The target is a cold shock domain-containing protein from Pseudomonas, and the binder is a nanobody, a single antibody domain that grips mainly through three loops, CDR1, CDR2 and CDR3. Cold shock domains are small β-barrels that typically bind single-stranded nucleic acids. Every structure and every outcome described here was computed, not measured, and whether any of these designs really binds is unknown.

Target: MVTGTVIFFNGESGLIRPEAGGDDISVSGTEIQGPGDKVLTEGQRVSYEPVLDPISKTLVATKVTPI
Starting nanobody: QVQLVETGGGLVQTGGSLRLSCKASGRTSSIQVLGWFRQAPGKERDFVAKIIVSNGRETYADSVKGRFTISRDNASNMVYLLMNNLKPEDTAVYYCAAIAAIGITPYGTIFKWYWGQGTQVTVSS

The two are predicted to dock like this:
């Protein structure tokens, strides 16, 4: 389990700052878990699973859960 | 790709004011966040302020709250930092920054930070 803080979310996608450090990681609303709207709020603390996208060579957040 | 160019830096006395400007060009429609960071000699680059394009929400570092104001002009692709009541501790190179969408994957949109070249602000005693 990896945790981070939401830098921004535009209603569909956004960016998370990892608590452990390293590069910021992108998140889609489709990866947000739990009841309610598939949105995040700036400053919200979340847990997630990082997955490497081989095309862009960047980590993306999956299974994103508010905490 | 996004290009950012800062202007408006200079020398100002303690208690003075200065407004920084940043012109964004390139794929400006992909920009989601605009902001300002600063780096003093021998220090790490620190967050100053940001504005979220989709909702206009502004966020400030505690050290500048009440003194600095970020603003944005959509029509001109400009972002500004109005700095009031400047202190010697505000002396730094100020960088314009943006978060922009660079692509789409099965996991959603990928975002990346872009940085300007920086503009020097010097606050004298």

Residue numbers simply count along each chain and follow no antibody numbering scheme.

How does the starting design sit? In its model, the target's F8 is a hub, touched by Q32 and V33 of CDR1, I52 of CDR2, and I99 and F111 of CDR3. Q32 also hydrogen-bonds to the target's N10. In CDR2, K50 and R57 form salt bridges with the target's E42, and T59 hydrogen-bonds to it. Further along CDR3, T105 rests against the target's D53, Y107 covers its V60 and T62, and W113 hydrogen-bonds to its D24. This design is the first parent; each candidate below changes two residues of the current parent.

## Candidate 1: T105→S and T109→I

Q: Both substitutions fall in CDR3, where T105 meets the target's D53 and T109 grazes its S13 and S26. What do a smaller side chain at 105 and a greasier one at 109 do?

A: The candidate is predicted to bind about as tightly as the parent, so the parent stays. S105 now only skims the target's D53, while I109 settles against its S13 and the binder's P106 picks up the target's I55. Small losses and gains probably offset each other.

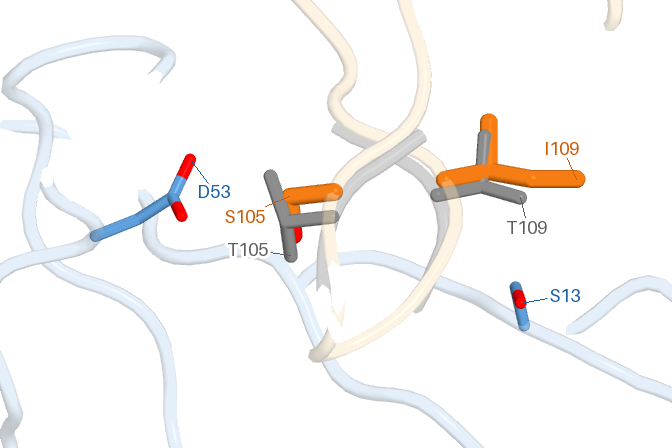
T105→S and T109→I in close-up, with the old side chains gray, the new ones orange and the target's S13 and D53 blue. Here and below, any dashes link polar atoms that lie close in one sampled model; the text follows the consensus of the predictions, so the two can differ.

## Candidate 2: K50→I and F111→R

Q: K50 (CDR2) pairs with the target's E42 and hydrogen-bonds to the backbone of its I7. F111 (CDR3) lies on the target's F8, S13 and G14. What if the charge leaves 50 and one arrives at 111?

A: This candidate is predicted to bind much more weakly, and the parent is kept. The model finds no reliable placement for it, so its new contacts can't be read. One likely factor is that isoleucine has no charge to offer E42, but the two substitutions can't be separated.

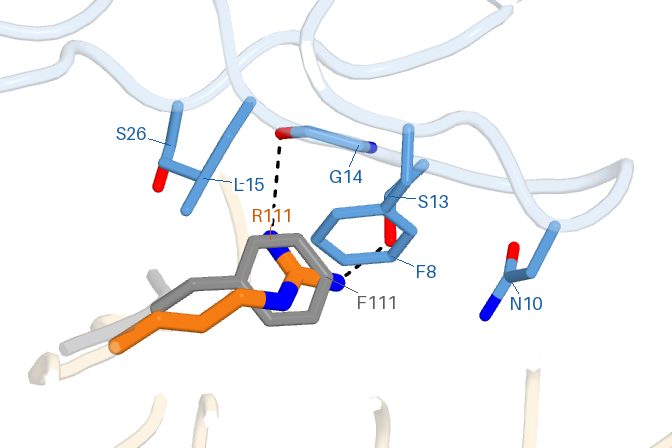
F111→R in close-up, near the target's F8, N10, S13, G14, L15 and S26.

## Candidate 3: I104→R and K112→G

Q: Both positions are in CDR3, and neither has a steady contact with the target. Can changing them matter?

A: Yes: the candidate is predicted to bind more tightly, and it becomes the new parent. R104 and G112 still make no steady contact with the target, so the contacts don't explain the gain, nor do they show which substitution matters.

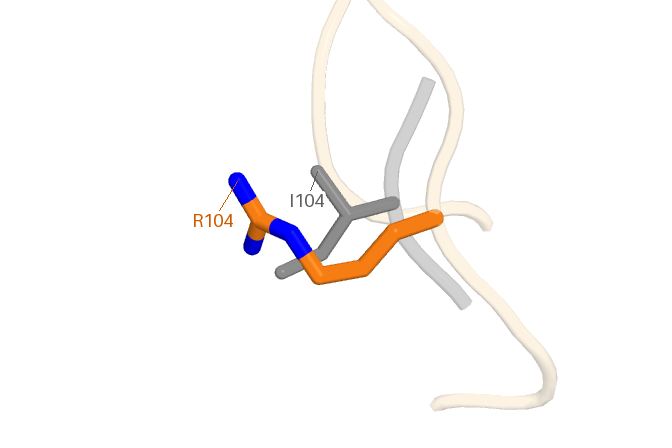
I104→R in close-up, with no target residue close enough to be drawn.

## Candidate 4: I99→Y and P106→N

Q: I99 (CDR3) nestles against the target's F8 and L15, and P106 grazes its D53. How does the parent take an aromatic ring at 99 and a polar side chain at 106?

A: Predicted binding is much weaker, and the parent remains. No dependable pose emerges. Tyrosine is bulkier and more polar than isoleucine, which may suit the spot beside F8 and L15 poorly, though P106→N could share the blame.

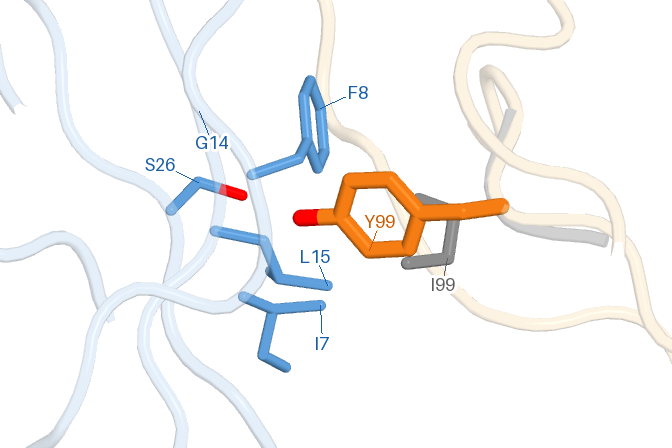
I99→Y laid onto the parent's pose, with the target's I7, F8, G14, L15 and S26.

## Candidate 5: Q32→H and R57→N

Q: Q32 (CDR1) touches the target's F8 and hydrogen-bonds to its N10; R57 (CDR2) forms a salt bridge with its E42. What follows from swapping both?

A: The candidate is predicted to bind more weakly, so the parent holds. H32 keeps both of Q32's contacts, but N57 has no steady contact with the target. The binder's I52 also loses the target's E42, while W113 gains its L15. The missing charge pair at 57 is the likeliest cause.

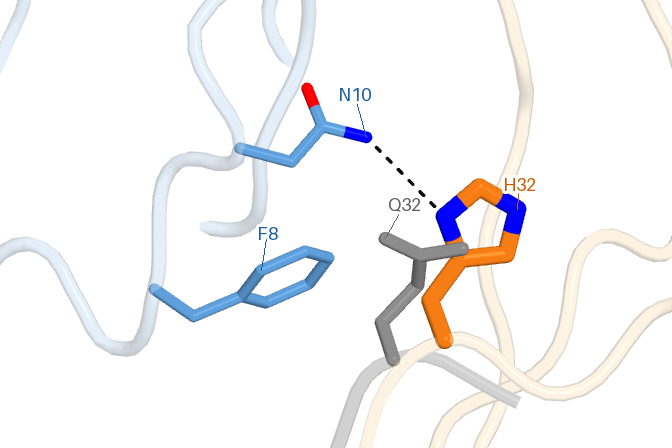
Q32→H in close-up, beside the target's F8 and N10.

## Candidate 6: T105→S and F111→S

Q: T105→S returns, now alongside F111→S. In this parent F111 covers the target's F8, S13, G14 and L15, and its backbone hydrogen-bonds to S26. Can a small polar residue replace that large ring?

A: It can, by this prediction: the candidate is expected to bind more tightly and becomes the parent. S111 gives up the target's F8 but hydrogen-bonds to its S13, still touches G14 and L15, and keeps the backbone bond to S26. S105 stays against the target's D53. Elsewhere, Q32 trades a hydrogen bond with the target's N10 for one with S13, and Y107 gains its E31 and a backbone hydrogen bond to T30. Serine's small size and polarity plausibly suit the serine and glycine here, but the pair was tested together.

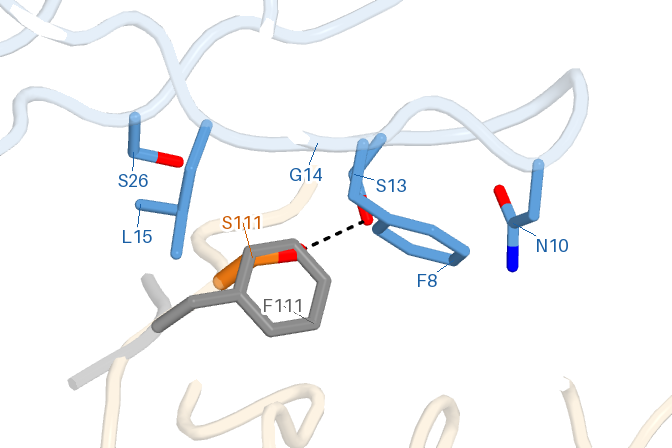
F111→S in close-up, with the target's F8, N10, S13, G14, L15 and S26.

## Candidate 7: K50→R and I52→T

Q: Both substitutions are in CDR2. K50 pairs with the target's E42, and I52 rests on its F8. Does it help to keep the charge at 50 but make 52 more polar?

A: No; binding is predicted to be weaker, and the parent stays. R50 preserves the salt bridge with E42, whereas T52 hardly reaches F8. Threonine's more polar side chain is probably a poorer partner for that ring, although K50→R may contribute too.

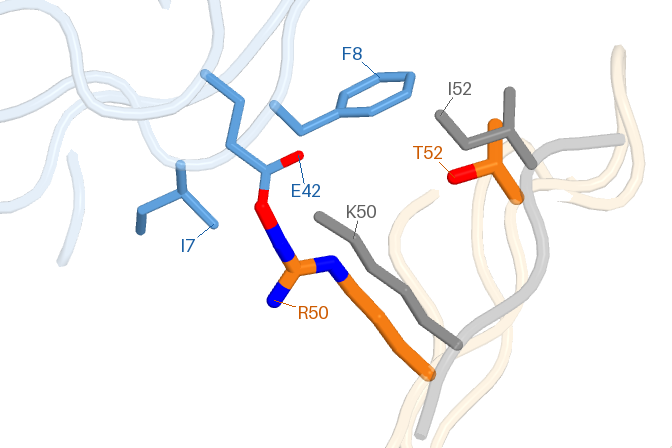
K50→R and I52→T in close-up, near the target's I7, F8 and E42.

## Candidate 8: V33→D and Y107→K

Q: V33 (CDR1) sits on the target's F8. Y107 (CDR3) spreads over its E31, V51, V60 and T62, with a backbone hydrogen bond to T30. What happens when both become charged?

A: The candidate is predicted to bind much more weakly than the parent, which is retained. The model can't place it with any assurance. A negative charge at 33 is likely unwelcome against the nonpolar F8, but Y107→K also removes an aromatic ring, and the two effects are entangled.

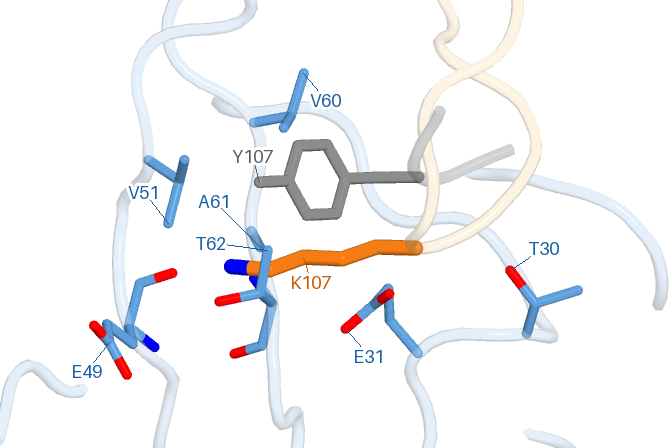
Y107→K laid onto the parent's pose, with the target's T30, E31, E49, V51, V60, A61 and T62.

## Candidate 9: G108→Y and T109→H

Q: In CDR3, G108 lightly brushes the target's S28 and T30, while T109 hydrogen-bonds to its E12 and also touches S13. Is there room for two larger side chains?

A: Apparently not: predicted binding falls far below the parent's, and the parent is unchanged. No trustworthy pose is available to show why. Tyrosine is vastly larger than glycine, so crowding is a reasonable guess, but T109→H can't be excluded.

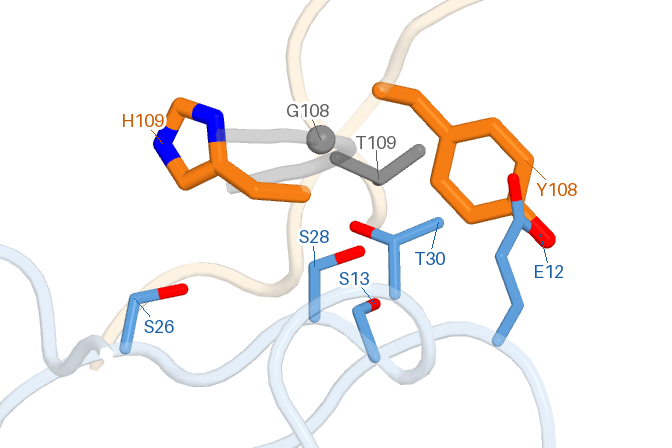
G108→Y and T109→H laid onto the parent's pose, with the target's E12, S13, S26, S28 and T30.

## Candidate 10: S105→E and S111→A

Q: S105 lies against the target's D53, and S111 hydrogen-bonds to its S13. What do an acid at 105 and a plain methyl group at 111 do?

A: This candidate is predicted to bind much more weakly, leaving the parent in place. Its modelled pose is too uncertain to interpret. Glutamate beside D53 sets two negative charges near each other, a probable penalty; alanine's side chain, meanwhile, cannot hydrogen-bond to S13.

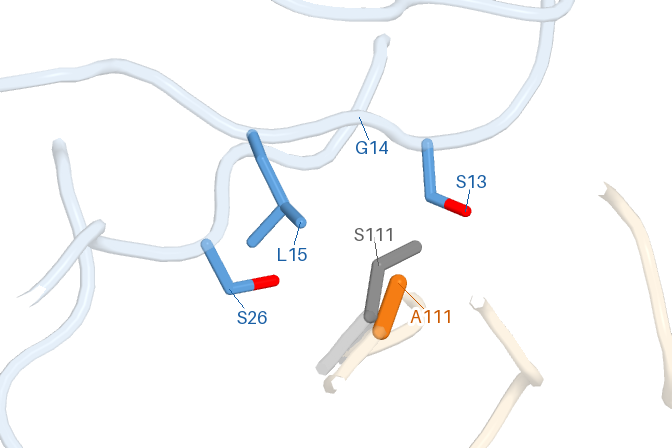
S111→A in close-up, near the target's S13, G14, L15 and S26.

## Candidate 11: Q32→H and I99→W

Q: Q32 touches the target's F8 and hydrogen-bonds to its S13; I99 sits on F8 and L15. Histidine at 32 has been seen before. How does it fare with tryptophan at 99?

A: Much weaker binding is predicted, and the parent is kept. Again there is no pose to rely on. Since H32 held its contacts in candidate 5, tryptophan's bulk at 99 is the stronger suspect, though not a proven one.

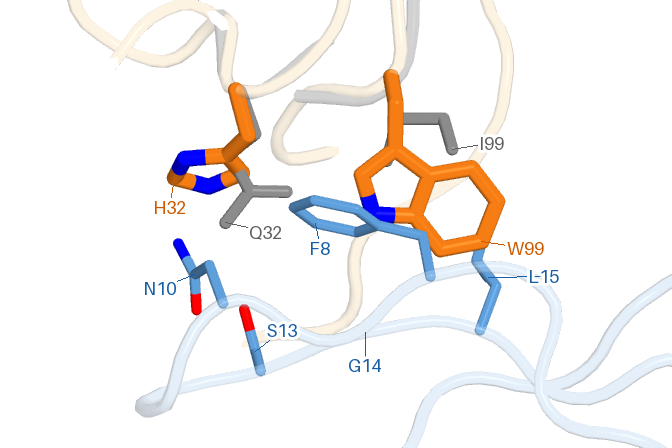
Q32→H and I99→W laid onto the parent's pose, with the target's F8, N10, S13, G14 and L15.

## Candidate 12: T109→I and S111→F

Q: This restores phenylalanine at 111 and puts isoleucine at 109, where T109 hydrogen-bonds to the target's E12. Does the larger greasy surface pay?

A: The candidate is predicted to bind more weakly, so the parent stands. F111 regains the target's F8 and S13 and keeps G14, L15 and the backbone bond to S26. But I109 merely grazes S26, and Y107 loses both E31 and its backbone bond to T30. The binder's Q32, I52 and S54 do gain contacts, with the target's N10, E42 and N10 respectively. Isoleucine's inability to hydrogen-bond to E12 through its side chain may be part of the cost.

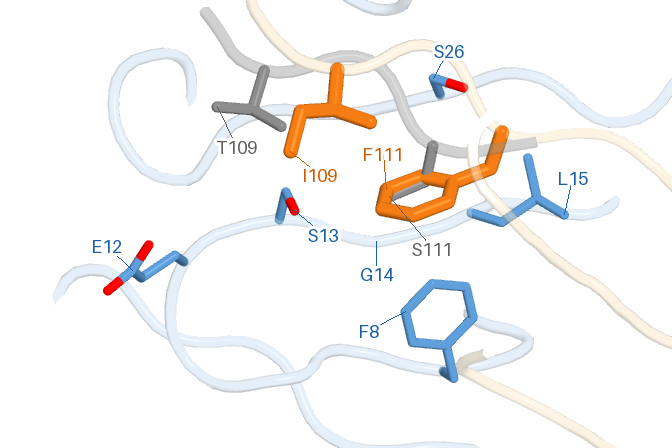
T109→I and S111→F in close-up, with the target's F8, E12, S13, G14, L15 and S26.

## Candidate 13: Q32→L and I110→N

Q: One substitution makes CDR1 greasier at 32; the other makes CDR3 more polar at 110, where I110 rests on the target's V60. Is the exchange worthwhile?

A: Binding is predicted to be weaker, and the parent continues. L32 keeps the target's F8 but loses the hydrogen bond to S13. N110 leaves V60, touching S26 and hydrogen-bonding to D53 instead. The binder's I52 and S105 also lose the target's F8 and D53. Polar asparagine is probably a poor substitute for isoleucine near V60, but Q32→L may matter as well.

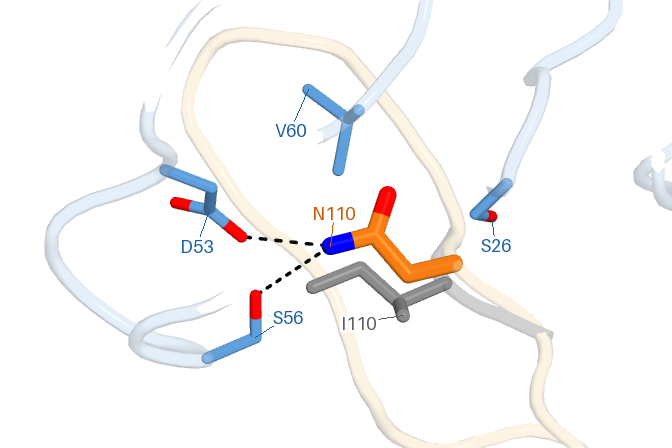
I110→N in close-up, near the target's S26, D53, S56 and V60.

## Candidate 14: V33→E and S111→D

Q: Two acids enter together, one at V33 against the target's F8 and one at S111 beside its S13, G14 and L15. What is the effect?

A: The candidate is predicted to bind much more weakly, and the parent is retained. The model yields no firm pose. As with V33→D, a charge facing nonpolar F8 is a likely problem; the share due to S111→D is unknown.

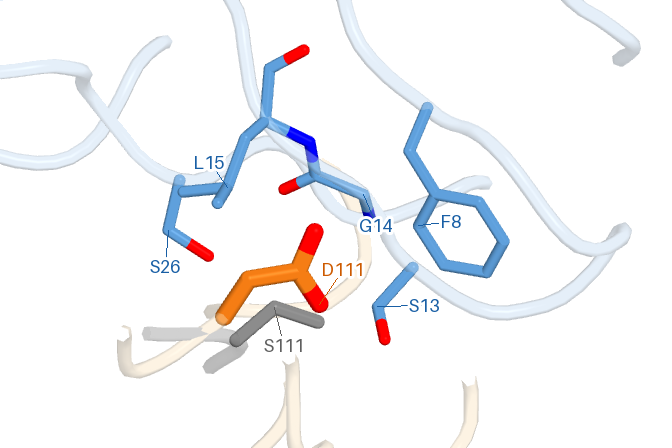
S111→D laid onto the parent's pose, with the target's F8, S13, G14, L15 and S26.

## Candidate 15: I99→F and Y107→F

Q: Phenylalanine replaces I99, on the target's F8 and L15, and Y107, on its E31, V51, V60 and T62. Are these gentle changes tolerated?

A: They are not, by this prediction: binding is much weaker, and the parent remains. No sound pose supports a detailed account. Phenylalanine is bulkier than isoleucine at 99, which may be the trouble, but the lost hydroxyl at 107 could also count.

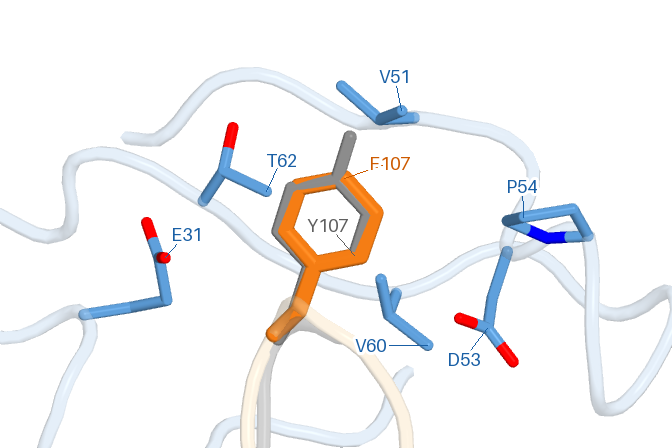
Y107→F in close-up, near the target's E31, V51, D53, P54, V60 and T62.

## Candidate 16: Q32→Y and P106→R

Q: Q32 touches the target's F8 and hydrogen-bonds to its S13, while P106 only grazes its D53. What do an aromatic ring and a long, positive side chain bring?

A: The candidate is predicted to bind more tightly and becomes the parent. Y32 stays on F8 without the bond to S13. R106 rests on the target's P54, and its backbone hydrogen-bonds to D53. I110 gains the target's S26 and W113 its I7, while I52 loses F8, Y107 loses V51 and S111 loses G14. Arginine's positive charge plausibly suits the acidic D53, but the gain can't be assigned to either substitution alone.

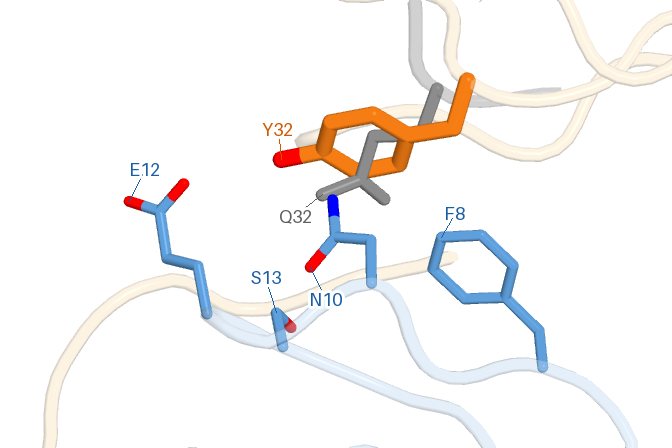
Q32→Y in close-up, near the target's F8, N10, E12 and S13.

## Candidate 17: V33→A and S111→F

Q: V33 rests on the target's F8, and S111 hydrogen-bonds to its S13. If 33 shrinks and 111 grows, can the larger ring make up for the smaller side chain?

A: It doesn't: predicted binding is much weaker, and the parent is kept. A33 has no steady contact with the target. F111 does reach F8, S13, G14 and L15, but I99 loses L15, Y107 loses its backbone bond to T30, and T109 loses its hydrogen bond to E12. Alanine is probably too small to replace valine on F8, with S111→F a possible second cause.

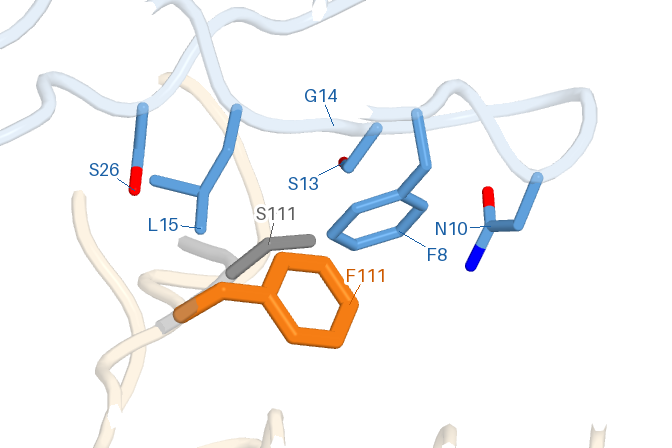
S111→F in close-up, with the target's F8, N10, S13, G14, L15 and S26.

## The best design

The best design is the parent from candidate 16. It carries Q32→Y, I104→R, T105→S, P106→R, F111→S and K112→G, and is predicted to bind much more tightly than the starting design.

Final nanobody: QVQLVETGGGLVQTGGSLRLSCKASGRTSSIYVLGWFRQAPGKERDFVAKIIVSNGRETYADSVKGRFTISRDNASNMVYLLMNNLKPEDTAVYYCAAIAAIGRSRYGTISGWYWGQGTQVTVSS

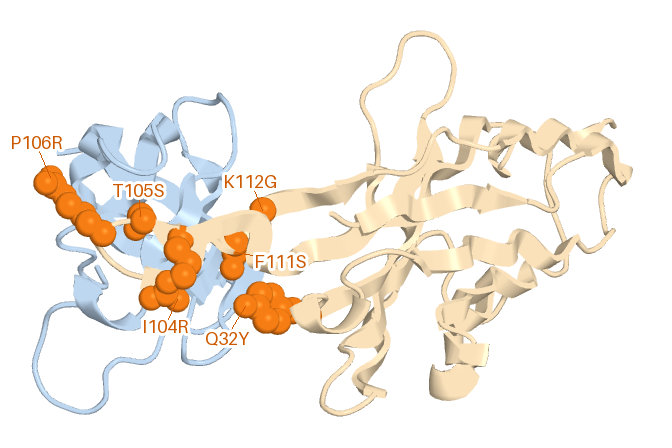
The whole final complex, with the target pale blue, the binder pale orange and the side chains that differ from the start shown as orange spheres.

## What this target wants from a binder

The predictions favor a snug, nonpolar contact with the target's F8 and L15. Valine at 33 and isoleucine at 99 serve it: every candidate with D, E or A at 33, or Y, W or F at 99, is predicted to bind much more weakly, though always with a second substitution present. Tyrosine at 32 also suits F8.

Near the target's E42, a positive charge at 50 is favored. Beside its D53, the best design has a small serine at 105 and a positive arginine at 106; an acid at 105 appears only in a much weaker candidate.

At 111, by the target's S13, small and polar serine looks best. F, A, D and R there all do worse in later or earlier pairings, but none was tested alone. Threonine at 109 can hydrogen-bond to the target's E12, tyrosine at 107 covers its V60 and T62, and isoleucine at 110 also meets V60; replacing them brought no predicted gain. Glycine at 108 is best left small.

What to avoid, then, is charge against F8, extra bulk at 99 and negative charge near D53. The gain from 104 and 112, which touch nothing steadily, remains a reminder that contacts don't explain everything.